The target is the HTH-type transcriptional regulator LeuO.

Target sequence: MTDLCKLDLNLLKAFVVLLDECNVSRSAQRLSVTQPAMSGILNRLRESFNDPLFVRVQHGMQPTDRAIELGKIARQILTDTPLSTNTPQQAGCLK

Starting antibody Fv, with heavy (H:) and light (L:) chains numbered sequentially and target residues left unprefixed: VH: EVQLVQSGGGLVQPGRSLRLSCTASGFTSNNLAYSWVRQAPGKGLEWVGFIDSKKQSYTTEYAASVKGRFTISRDDSKSIAYLQMNSLKTEDTAVYYCTRAHLHKSYWGQGTLVTVSS VL: DVVMTQSPLSLPVTPGEPASISCRSSQSLLTDEGENALDWYLQKPGQSPQLLIYLASNRASGVPDRFSGSGSGTDFTLKISRVEAEDVGVYYCMQSIDYDHVTFGPGTKVDIK

Computed backbone of the complex, before any changes:
């Protein structure tokens, strides 16, 4: 999953919020961004991974198998990334 | 096999109540909604309402024609959804379908006939 | 309160010939993500409905290539390039633009002449 390691932390956080909510509007509210901004973030994620990541269904959206796999790694990266350190860090790959 | 198996239904008089059940099996996700759709004899499909998953706080919505009379609930420990129909009217006579969507697939139960007649 | 209409309501066909069904919505079904929240269902005689096309133009799993969907905004079309006897049934469009409320079109009955 080397492509996940190239995303900035904000995009990675947004991806995890989308996985939690499975809803663009609620994801936007949770991140305090506009819905068009959240839709733009989803489109950037789709381009980066060349995968729909989420499928719109009649009552929301559902993650693809790829998104579920990527989500496990993304959550681990965010858990392992220190919030306040003297060392500047970006999202990193887990080994 | 992924399937929805329905039960309940039958003939009831106007003003009475009836509960339909929809048993889900083979689904790999607990985060799917259940929807109810009905079809009056010789007529088209009419959406009735839905109940969302626990992740979505079990929110419900209903068509205006049934709101206040019908209640959708679910029991995830048994993988069952229910449609409680109160104050039934003759215009509620229909085949009732439960349905779920998962990714690019739509799953429908076999349908259950409800007849509301004097 | 999205109103869905379909044309024609009845479509007699000859096997081997093309068929086209129109669906129109009272408001745009185009989402901020650039997808049209419009699905097509087929209900064959005596069966539950089955999904044919999702998000205006994508064939559902197992749906033959002769089915195609197109359109955007308020105007949508389902085409069958070469009708087969098994394609008989009622075709419904369905909108889900707001997630909370779903509306079906009135249906188009496709039958063999």
């Amino acid at each position: 999953m080397t492509d996940l390691c190239k995303l900035d932390l904000n995009l990675l956080k947004a991806f995890v919020v989308l996985l939690d909510e499975c809803n663009v509007s609620r994801s936007a509210q949770r991140l305090s961004v506009t819905q068009p901004a959240m839709s733009g973030i989803l489109n950037r994620l789709r381009e980066s991974f060349n995968d729909p990541l989420f499928v719109r269904v009649q009552h929301g959206m559902q993650p693809t198998d790829r998104a579920i796999e990527l989500g496990k790694i993304a959550r681990q990266i965010l858990t392992d990334t220190p919030l306040s350190t003297n060392t500047p860090q970006q999202a990193g790959c887990l080994k | 096999e992924v399937q929805l198996v329905q039960s309940g239904g039958g003939l009831v008089q106007p003003g009475r109540s009836l509960r339909l059940s929809c048993t889900a099996s083979g689904f790999t996700s607990n985060n799917l909604a259940y929807s109810w759709v009905r079809q009056a004899p010789g007529k088209g499909l009419e959406w009735v309402g839905f109940i969302d998953s626990k992740k979505q706080s079990y929110t419900t919505e209903y068509a205006a024609s049934v709101k206040g009379r019908f209640t959708i609930s679910r029991d995830d420990s048994k993988s069952i959804a229910y449609l409680q129909m109160n104050s039934l009217k003759t215009e509620d006579t229909a085949v009732y379908y439960c349905t779920r969507a998962h990714l690019h697939k739509s799953y429908w139960g076999q349908g259950t006939l409800v007849t509301v007649s004097s | 309160d999205v109103v869905m209409t379909q044309s024609p309501l009845s479509l007699p066909v000859t096997p081997g010939e093309p068929a086209s069904i129109s669906c129109r919505s009272s408001q745009s079904l185009l989402t901020d993500e650039g997808e049209n929240a419009l699905d097509w269902y087929l209900q064959k005689p005596g069966q539950s409905p089955q999904l044919l096309i999702y998000l205006a133009s994508n064939r559902a799993s197992g749906v033959p290539d002769r089915f195609s969907g197109s359109g955007s905004g308020t105007d949508f079309t389902l085409k069958i390039s070469r009708v087969e006897a098994e394609d008989v049934g009622v075709y419904y469009c369905m909108q889900s633009i707001d997630y909370d409320h779903v509306t079906f079109g009135p249906g188009t009955k496709v039958d063999i002449k």

Every structure and outcome here comes from computation, not experiment.

Q: Swapping L:glutamate 33 to arginine and L:glutamate 35 to serine leaves predicted binding about equal to the starting design's. True or false?

A: False; the variant is predicted to bind far worse, and no reliable complex emerges. L:Glu33 hydrogen-bonded to Ser39, while L:Glu35 lay near Arg46 and Arg56. Making this loop more positive beside target arginines may be unfavorable, though neither swap is tested alone. The start remains the running best.

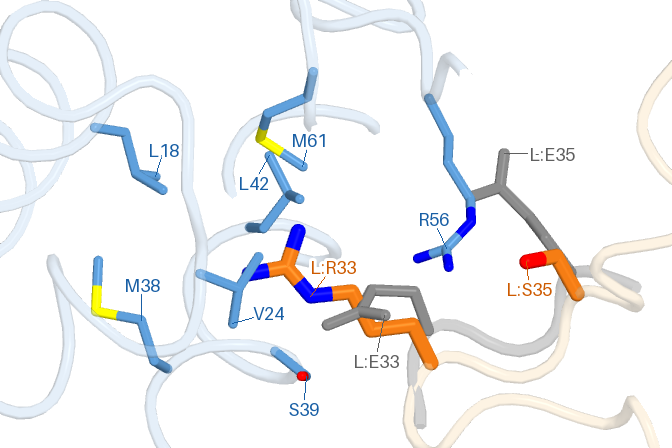
L:Glu33 to arginine and L:Glu35 to serine, overlaid on the earlier pose near Ser39 and Arg56, with old side chains gray, new ones orange and target residues blue. In every panel, a dashed line is a polar contact in that particular model; the discussion ignores those that don't recur across predictions.

Q: How does H:aspartate 52 to asparagine change predicted affinity?

A: It probably leaves it unchanged. Both side chains only graze His59, so replacing the acid with a similarly sized amide makes no new contact. The swap is not kept.

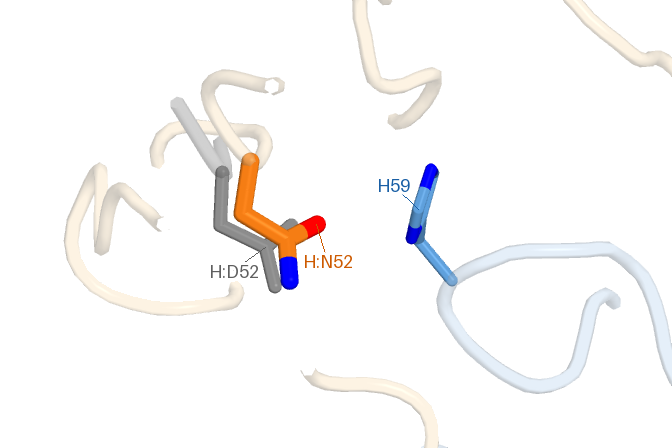
H:Asp52 to asparagine beside His59.

Q: For predicted binding, is H:alanine 101 to threonine an upgrade or a downgrade?

A: An upgrade. In the third heavy-chain loop, alanine rested against Val57 and made a backbone hydrogen bond to Gln62. Threonine preserves both and adds a hydrogen bond to Gln58. A hydroxyl on a compact, branched side chain seems to suit this partly greasy, partly polar spot. This variant becomes the running best.

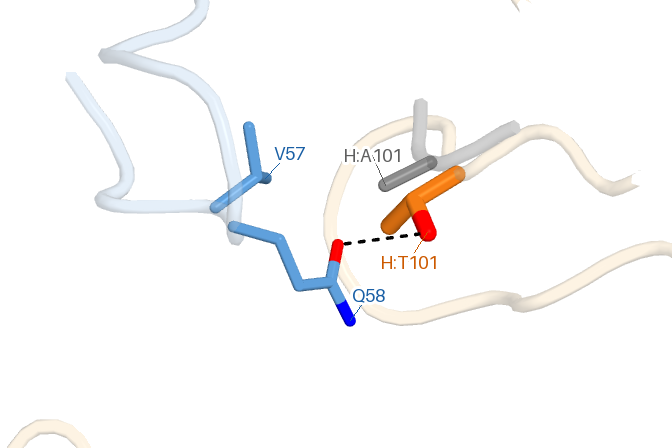
H:Ala101 to threonine with Val57 and Gln58.

Q: Is predicted binding lost with H:histidine 102 to arginine?

A: Yes, it declines steeply, and the variant cannot be placed reliably. The histidine only brushed Gln62, so the old contacts do not explain the drop. The swap is set aside.

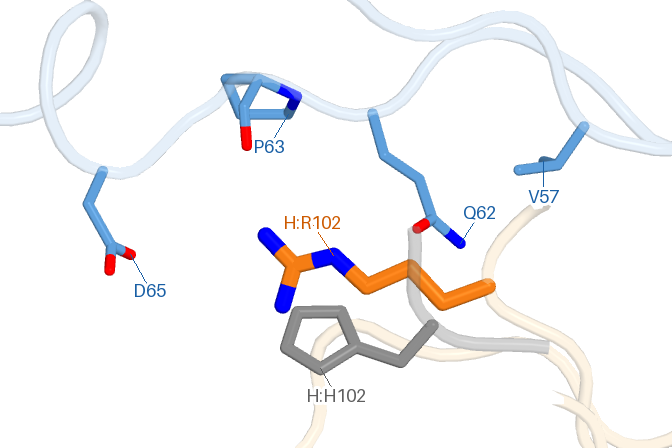
H:His102 to arginine, overlaid on the earlier pose near Gln62, Pro63 and Asp65.

Q: With H:aspartate 52 to phenylalanine, is the variant expected to hold the target more tightly?

A: Seemingly not; its grip loosens. The ring presses against His59, which aspartate hardly reached, but H:Gln56 loses its hydrogen bonds to Arg26 and the Glu21 backbone. The extra bulk may displace the second heavy-chain loop, costing more than it adds. Aspartate stays.

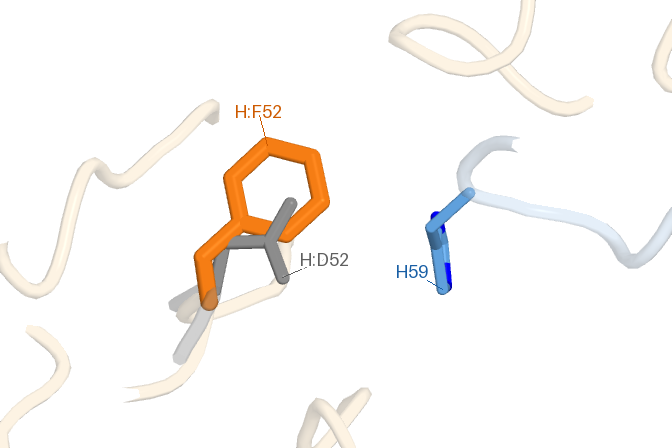
H:Asp52 to phenylalanine beside His59.

Q: A variant with H:phenylalanine 50 to lysine, L:leucine 55 to valine and L:serine 96 to threonine matches the running best in predicted binding. True or false?

A: False; it is predicted to bind far worse, with no dependable pose. H:Phe50 lay against His59 and L:Leu55 against Arg56, while L:Ser96 touched Gln58 and bonded to Arg56 through its backbone. Putting a charge where a ring cushioned His59 is one plausible cause, but the swaps cannot be separated. None is kept.

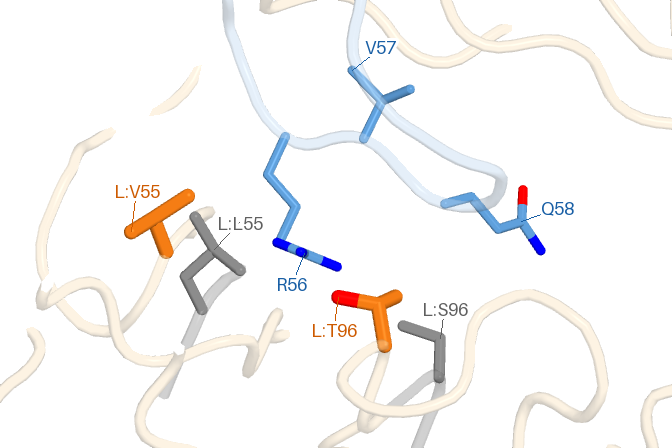
L:Ser96 to threonine and L:Leu55 to valine near Arg56, Val57 and Gln58.

Q: How do H:threonine 101 to serine, H:histidine 102 to lysine and L:tyrosine 99 to glycine change predicted affinity?

A: They probably lower it. Serine misses the bond to Gln58, and lysine, like histidine, only skims Gln62. Glycine gives up the tyrosine's hydrogen bonds and close fit along Arg56, His59 and Gly60. The backbones of L:Ser96 and L:Ile97 also release Arg56, and a new salt bridge from L:Glu33 to that arginine apparently cannot compensate. The running best stands.

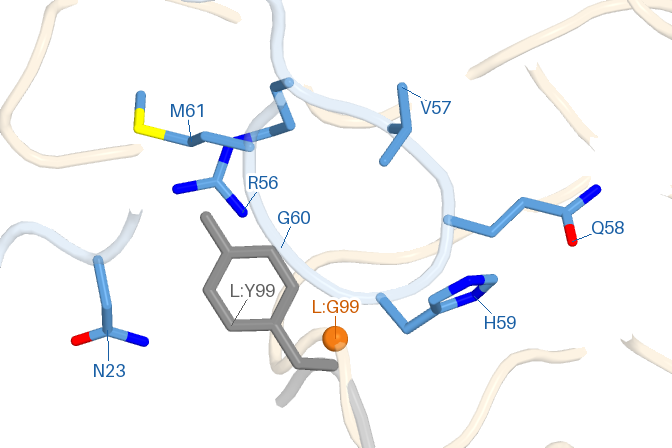
L:Tyr99 to glycine near Arg56, His59 and Gly60.

Q: Now that H:Thr101 is present, is H:aspartate 52 to asparagine a predicted upgrade or downgrade?

A: Neither; it is a sideways move. Asparagine again makes only glancing contact with His59 and is not carried forward.

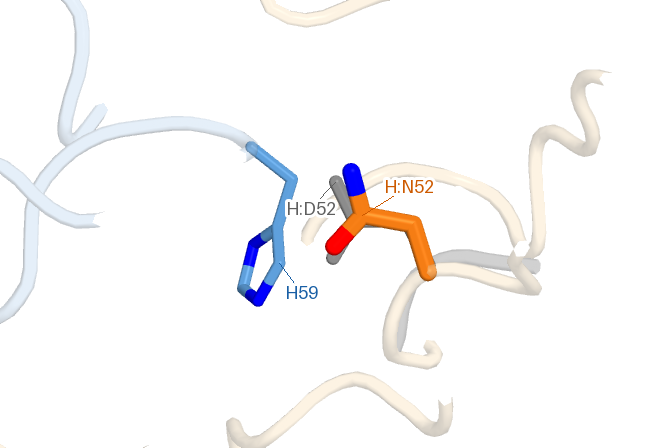
H:Asp52 to asparagine next to His59.

Q: Is predicted binding lost with H:serine 29 to tyrosine and H:leucine 32 to isoleucine?

A: No, it is gained. In the first heavy-chain loop, serine had no lasting contact, whereas tyrosine reaches Pro63 and Ile68, a nonpolar patch well suited to a ring. Position 32 stays at the fringe of Gln62. Elsewhere, H:Lys55 settles against Cys22 and H:Thr101 against Gln58, while H:Leu103 eases off Val55 and L:Leu55 off Arg56. The contacts point to tyrosine, though it is not tested alone. Both swaps join the running best.

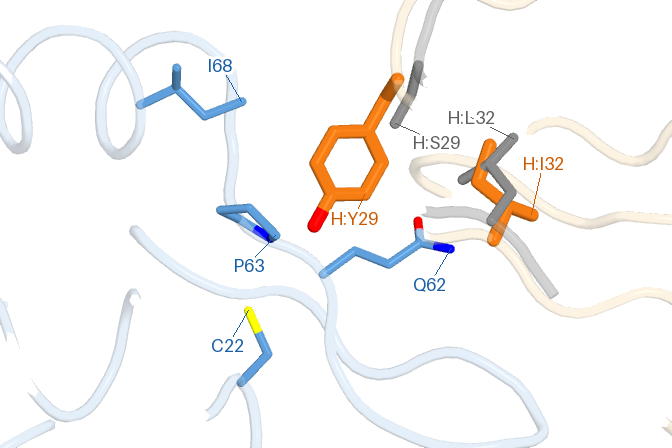
H:Ser29 to tyrosine and H:Leu32 to isoleucine with Gln62, Pro63 and Ile68.

Q: Do H:glutamine 56 to asparagine, H:histidine 102 to tyrosine and L:aspartate 100 to serine tighten the predicted hold?

A: Seemingly not; it loosens greatly, and the antibody docks differently. H:Gln56 bonded to Arg26 and the Glu21 backbone, but the shorter asparagine finds no steady partner. H:Tyr102 lies against Pro52, and light-chain position 100 has no regular contact before or after. With the whole pose changed, no single swap can be blamed, and all are dropped.

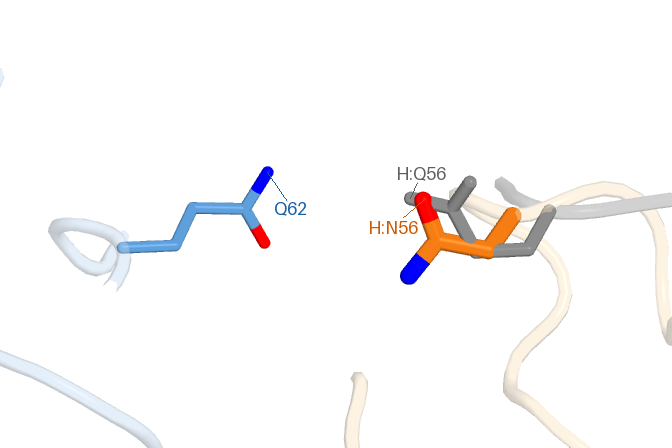
H:Gln56 to asparagine, with the old binder overlaid on the new pose and target Gln62 drawn.

Q: Swapping L:alanine 37 to tyrosine and L:leucine 55 to phenylalanine leaves predicted binding about equal. True or false?

A: False; predicted binding is far worse, and no trustworthy pose is found. Both original residues sit just at the edge of Arg56. Aromatic rings can stack with arginine, but here they may crowd one already held by the third light-chain loop. Neither is kept.

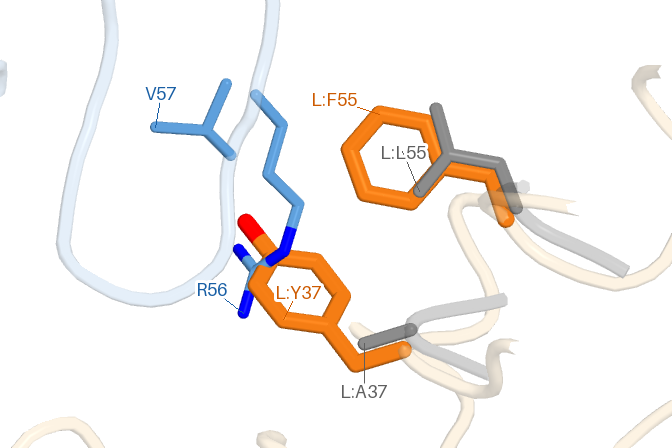
L:Leu55 to phenylalanine and L:Ala37 to tyrosine, overlaid on the earlier pose near Arg56 and Val57.

Q: How do H:aspartate 52 to asparagine, H:histidine 102 to arginine and L:glutamate 33 to aspartate change predicted affinity?

A: They probably raise it. Where histidine only brushed Gln62, H:Arg102 hydrogen-bonds to Gln62 and the Pro63 backbone and forms a salt bridge with Asp65. H:Asn52 now bonds to the His59 backbone, and H:Ala33 closes against His59. L:Asp33 lacks even the faint touch that glutamate still had on Ser39.

Alone in earlier designs, the arginine did badly and the asparagine made no difference. Their value therefore seems to depend on context, perhaps each other or the swaps at H:29 and H:32. All three enter the running best.

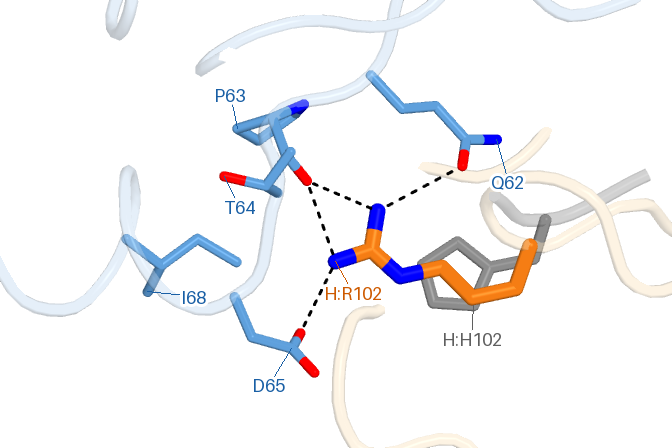
H:His102 to arginine with Gln62, Pro63 and Asp65.

Q: For predicted binding, is H:arginine 102 to asparagine an upgrade or a downgrade?

A: A large downgrade, leaving no credible pose. Asparagine is neutral and probably too short to span Gln62, Pro63 and Asp65. This lone swap suggests that the present design relies on the arginine, which stays.

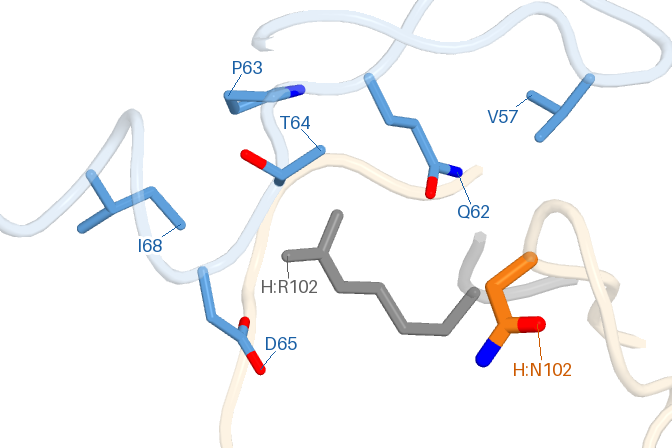
H:Arg102 to asparagine, overlaid on the earlier pose near Gln62, Pro63 and Asp65.

Q: Is predicted binding lost with H:isoleucine 32 to tyrosine?

A: Yes, it falls sharply, and the complex becomes uncertain. Isoleucine scarcely met Gln62, so lost contacts explain little. Leucine and isoleucine both fit here, and a larger ring may disturb the loop or its neighbors. Isoleucine stays.

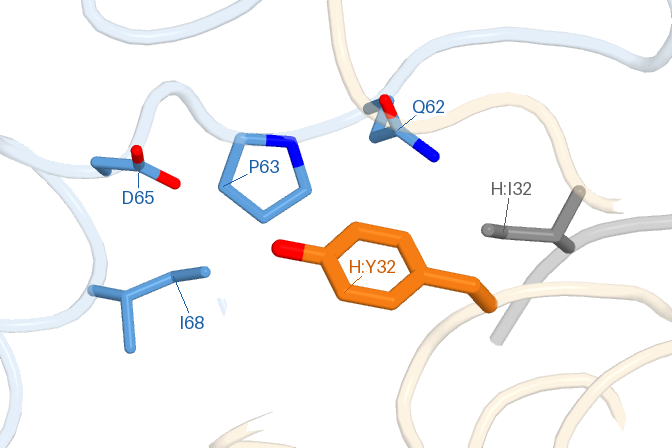
H:Ile32 to tyrosine near Gln62, Pro63 and Asp65.

Q: With H:threonine 101 to leucine and L:aspartate 98 to tyrosine, is the variant expected to hold on more tightly?

A: Seemingly not; its grip is far weaker, with no convincing placement. Leucine is bulkier than the threonine nestled against Val57 and Gln58, and its side chain cannot hydrogen-bond. Tyrosine replaces an acid bordering Arg56 and Gln58. Either could crowd this stretch, and neither is kept.

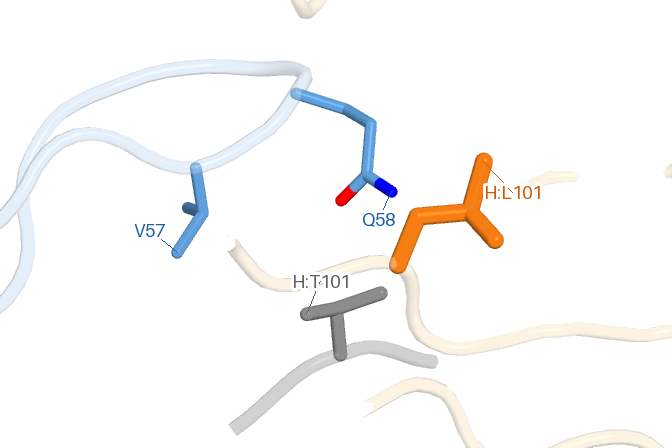
H:Thr101 to leucine, overlaid on the earlier pose beside Val57 and Gln58.

Q: A variant with L:tyrosine 99 to glutamine and L:valine 102 to histidine matches the running best in predicted binding. True or false?

A: False; it is predicted to bind worse. Histidine improves on valine's faint contacts, lying against Gln58 and His59 and bonding to the Gln58 backbone. But of the tyrosine's contacts, glutamine retains only the fit against His59, and the L:Ile97 backbone lets go of Arg56. As in the glycine variant, removing the ring goes with a looser hold on Arg56. Both swaps are dropped.

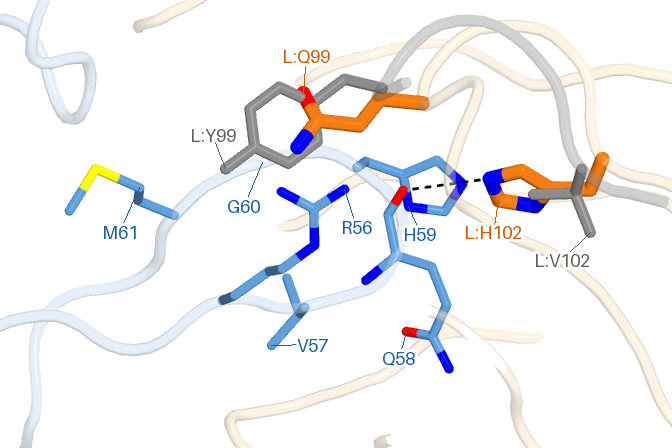
L:Tyr99 to glutamine and L:Val102 to histidine along Arg56, Gln58, His59 and Gly60.

Q: How do H:serine 35 to aspartate, H:leucine 103 to glutamate and L:aspartate 98 to asparagine change predicted affinity?

A: They probably lower it greatly, and the pose changes. H:Ser35 bonded to His59, while H:Leu103 lay against Val55 and Thr64 and bonded to Gln62 through its backbone. Now H:Asp35 and L:Asn98 have no stable partners, and H:Glu103 only skirts Pro52 and Arg56. Burying acids at these close contacts may be costly. The running best stands.

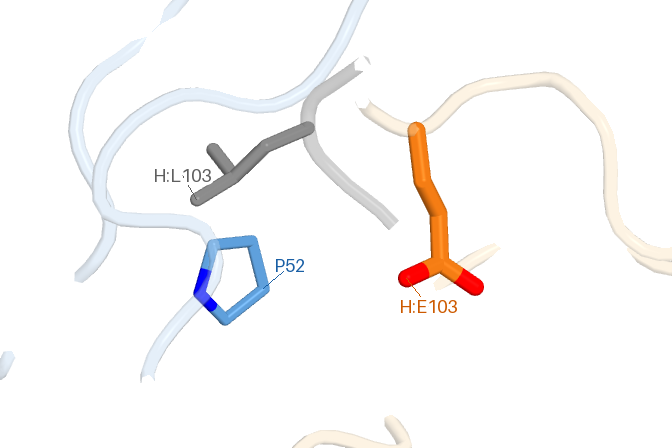
H:Leu103 to glutamate near Pro52, with the old binder overlaid on the new pose.

Q: Together, are H:threonine 101 to serine, H:histidine 104 to asparagine and L:threonine 31 to tryptophan a predicted upgrade or downgrade?

A: A large downgrade. Serine keeps the backbone bond to Gln62 but loses Val57 and Gln58, and asparagine gives up the histidine's contact with Val55. Tryptophan touches Arg56, as threonine did, but may push it aside: that arginine gains a salt bridge with L:Asp33 while losing its bonds to L:Ser96 and L:Ile97 and its fit against L:Tyr99. None of these swaps is kept.

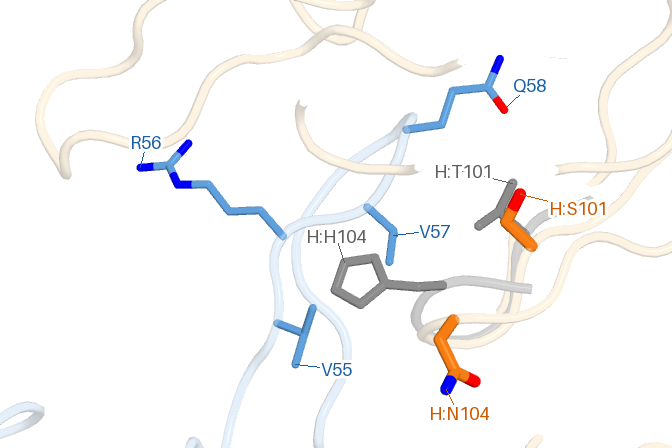
H:Thr101 to serine and H:His104 to asparagine near Val55, Val57 and Gln58.

The best design overall carries H:Tyr29, H:Ile32, H:Asn52, H:Thr101, H:Arg102 and L:Asp33. It has a confidently modelled interface and is predicted to bind far better than the start.

Final sequence: VH: EVQLVQSGGGLVQPGRSLRLSCTASGFTYNNIAYSWVRQAPGKGLEWVGFINSKKQSYTTEYAASVKGRFTISRDDSKSIAYLQMNSLKTEDTAVYYCTRTRLHKSYWGQGTLVTVSS VL: DVVMTQSPLSLPVTPGEPASISCRSSQSLLTDDGENALDWYLQKPGQSPQLLIYLASNRASGVPDRFSGSGSGTDFTLKISRVEAEDVGVYYCMQSIDYDHVTFGPGTKVDIK

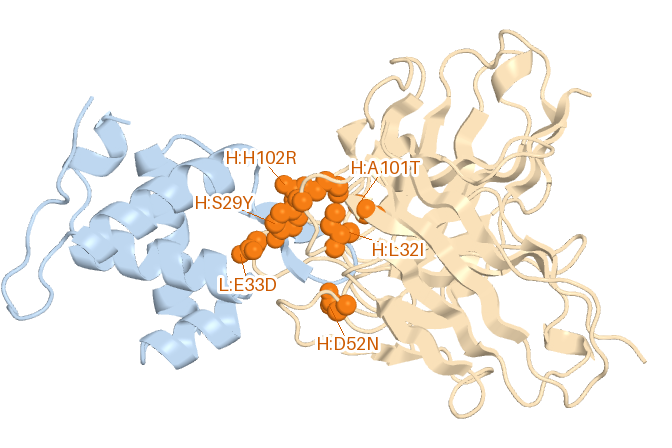
The final complex, with the target pale blue, the binder pale orange and side chains that differ from the start as orange spheres.

The predictions favor a binder that wraps the target's strands and turn from Val55 to Pro63. Arg56 is best held by the ring of L:Tyr99 and the backbones of L:Ser96 and L:Ile97. His59 suits an aromatic at H:50 with small polar partners, H:Ser35 and H:Asn52. Val57 and Gln58 favor a compact, branched hydrogen bonder, H:Thr101, while H:Leu103 and H:His104 cover Val55.

Around that core, the predictions favor a ring at H:29 for Pro63 and Ile68, and the reach of H:Gln56 for Glu21 and Arg26. A long, positive side chain at H:102 suits Gln62 and Asp65, although arginine helps only in the later design.

They disfavor large rings at H:32 and H:52, and asparagine in place of H:Arg102. Less certainly, since those swaps come in groups, they disfavor removing L:Tyr99, adding bulk or positive charge near Arg56, and placing new charges against His59 or Val55.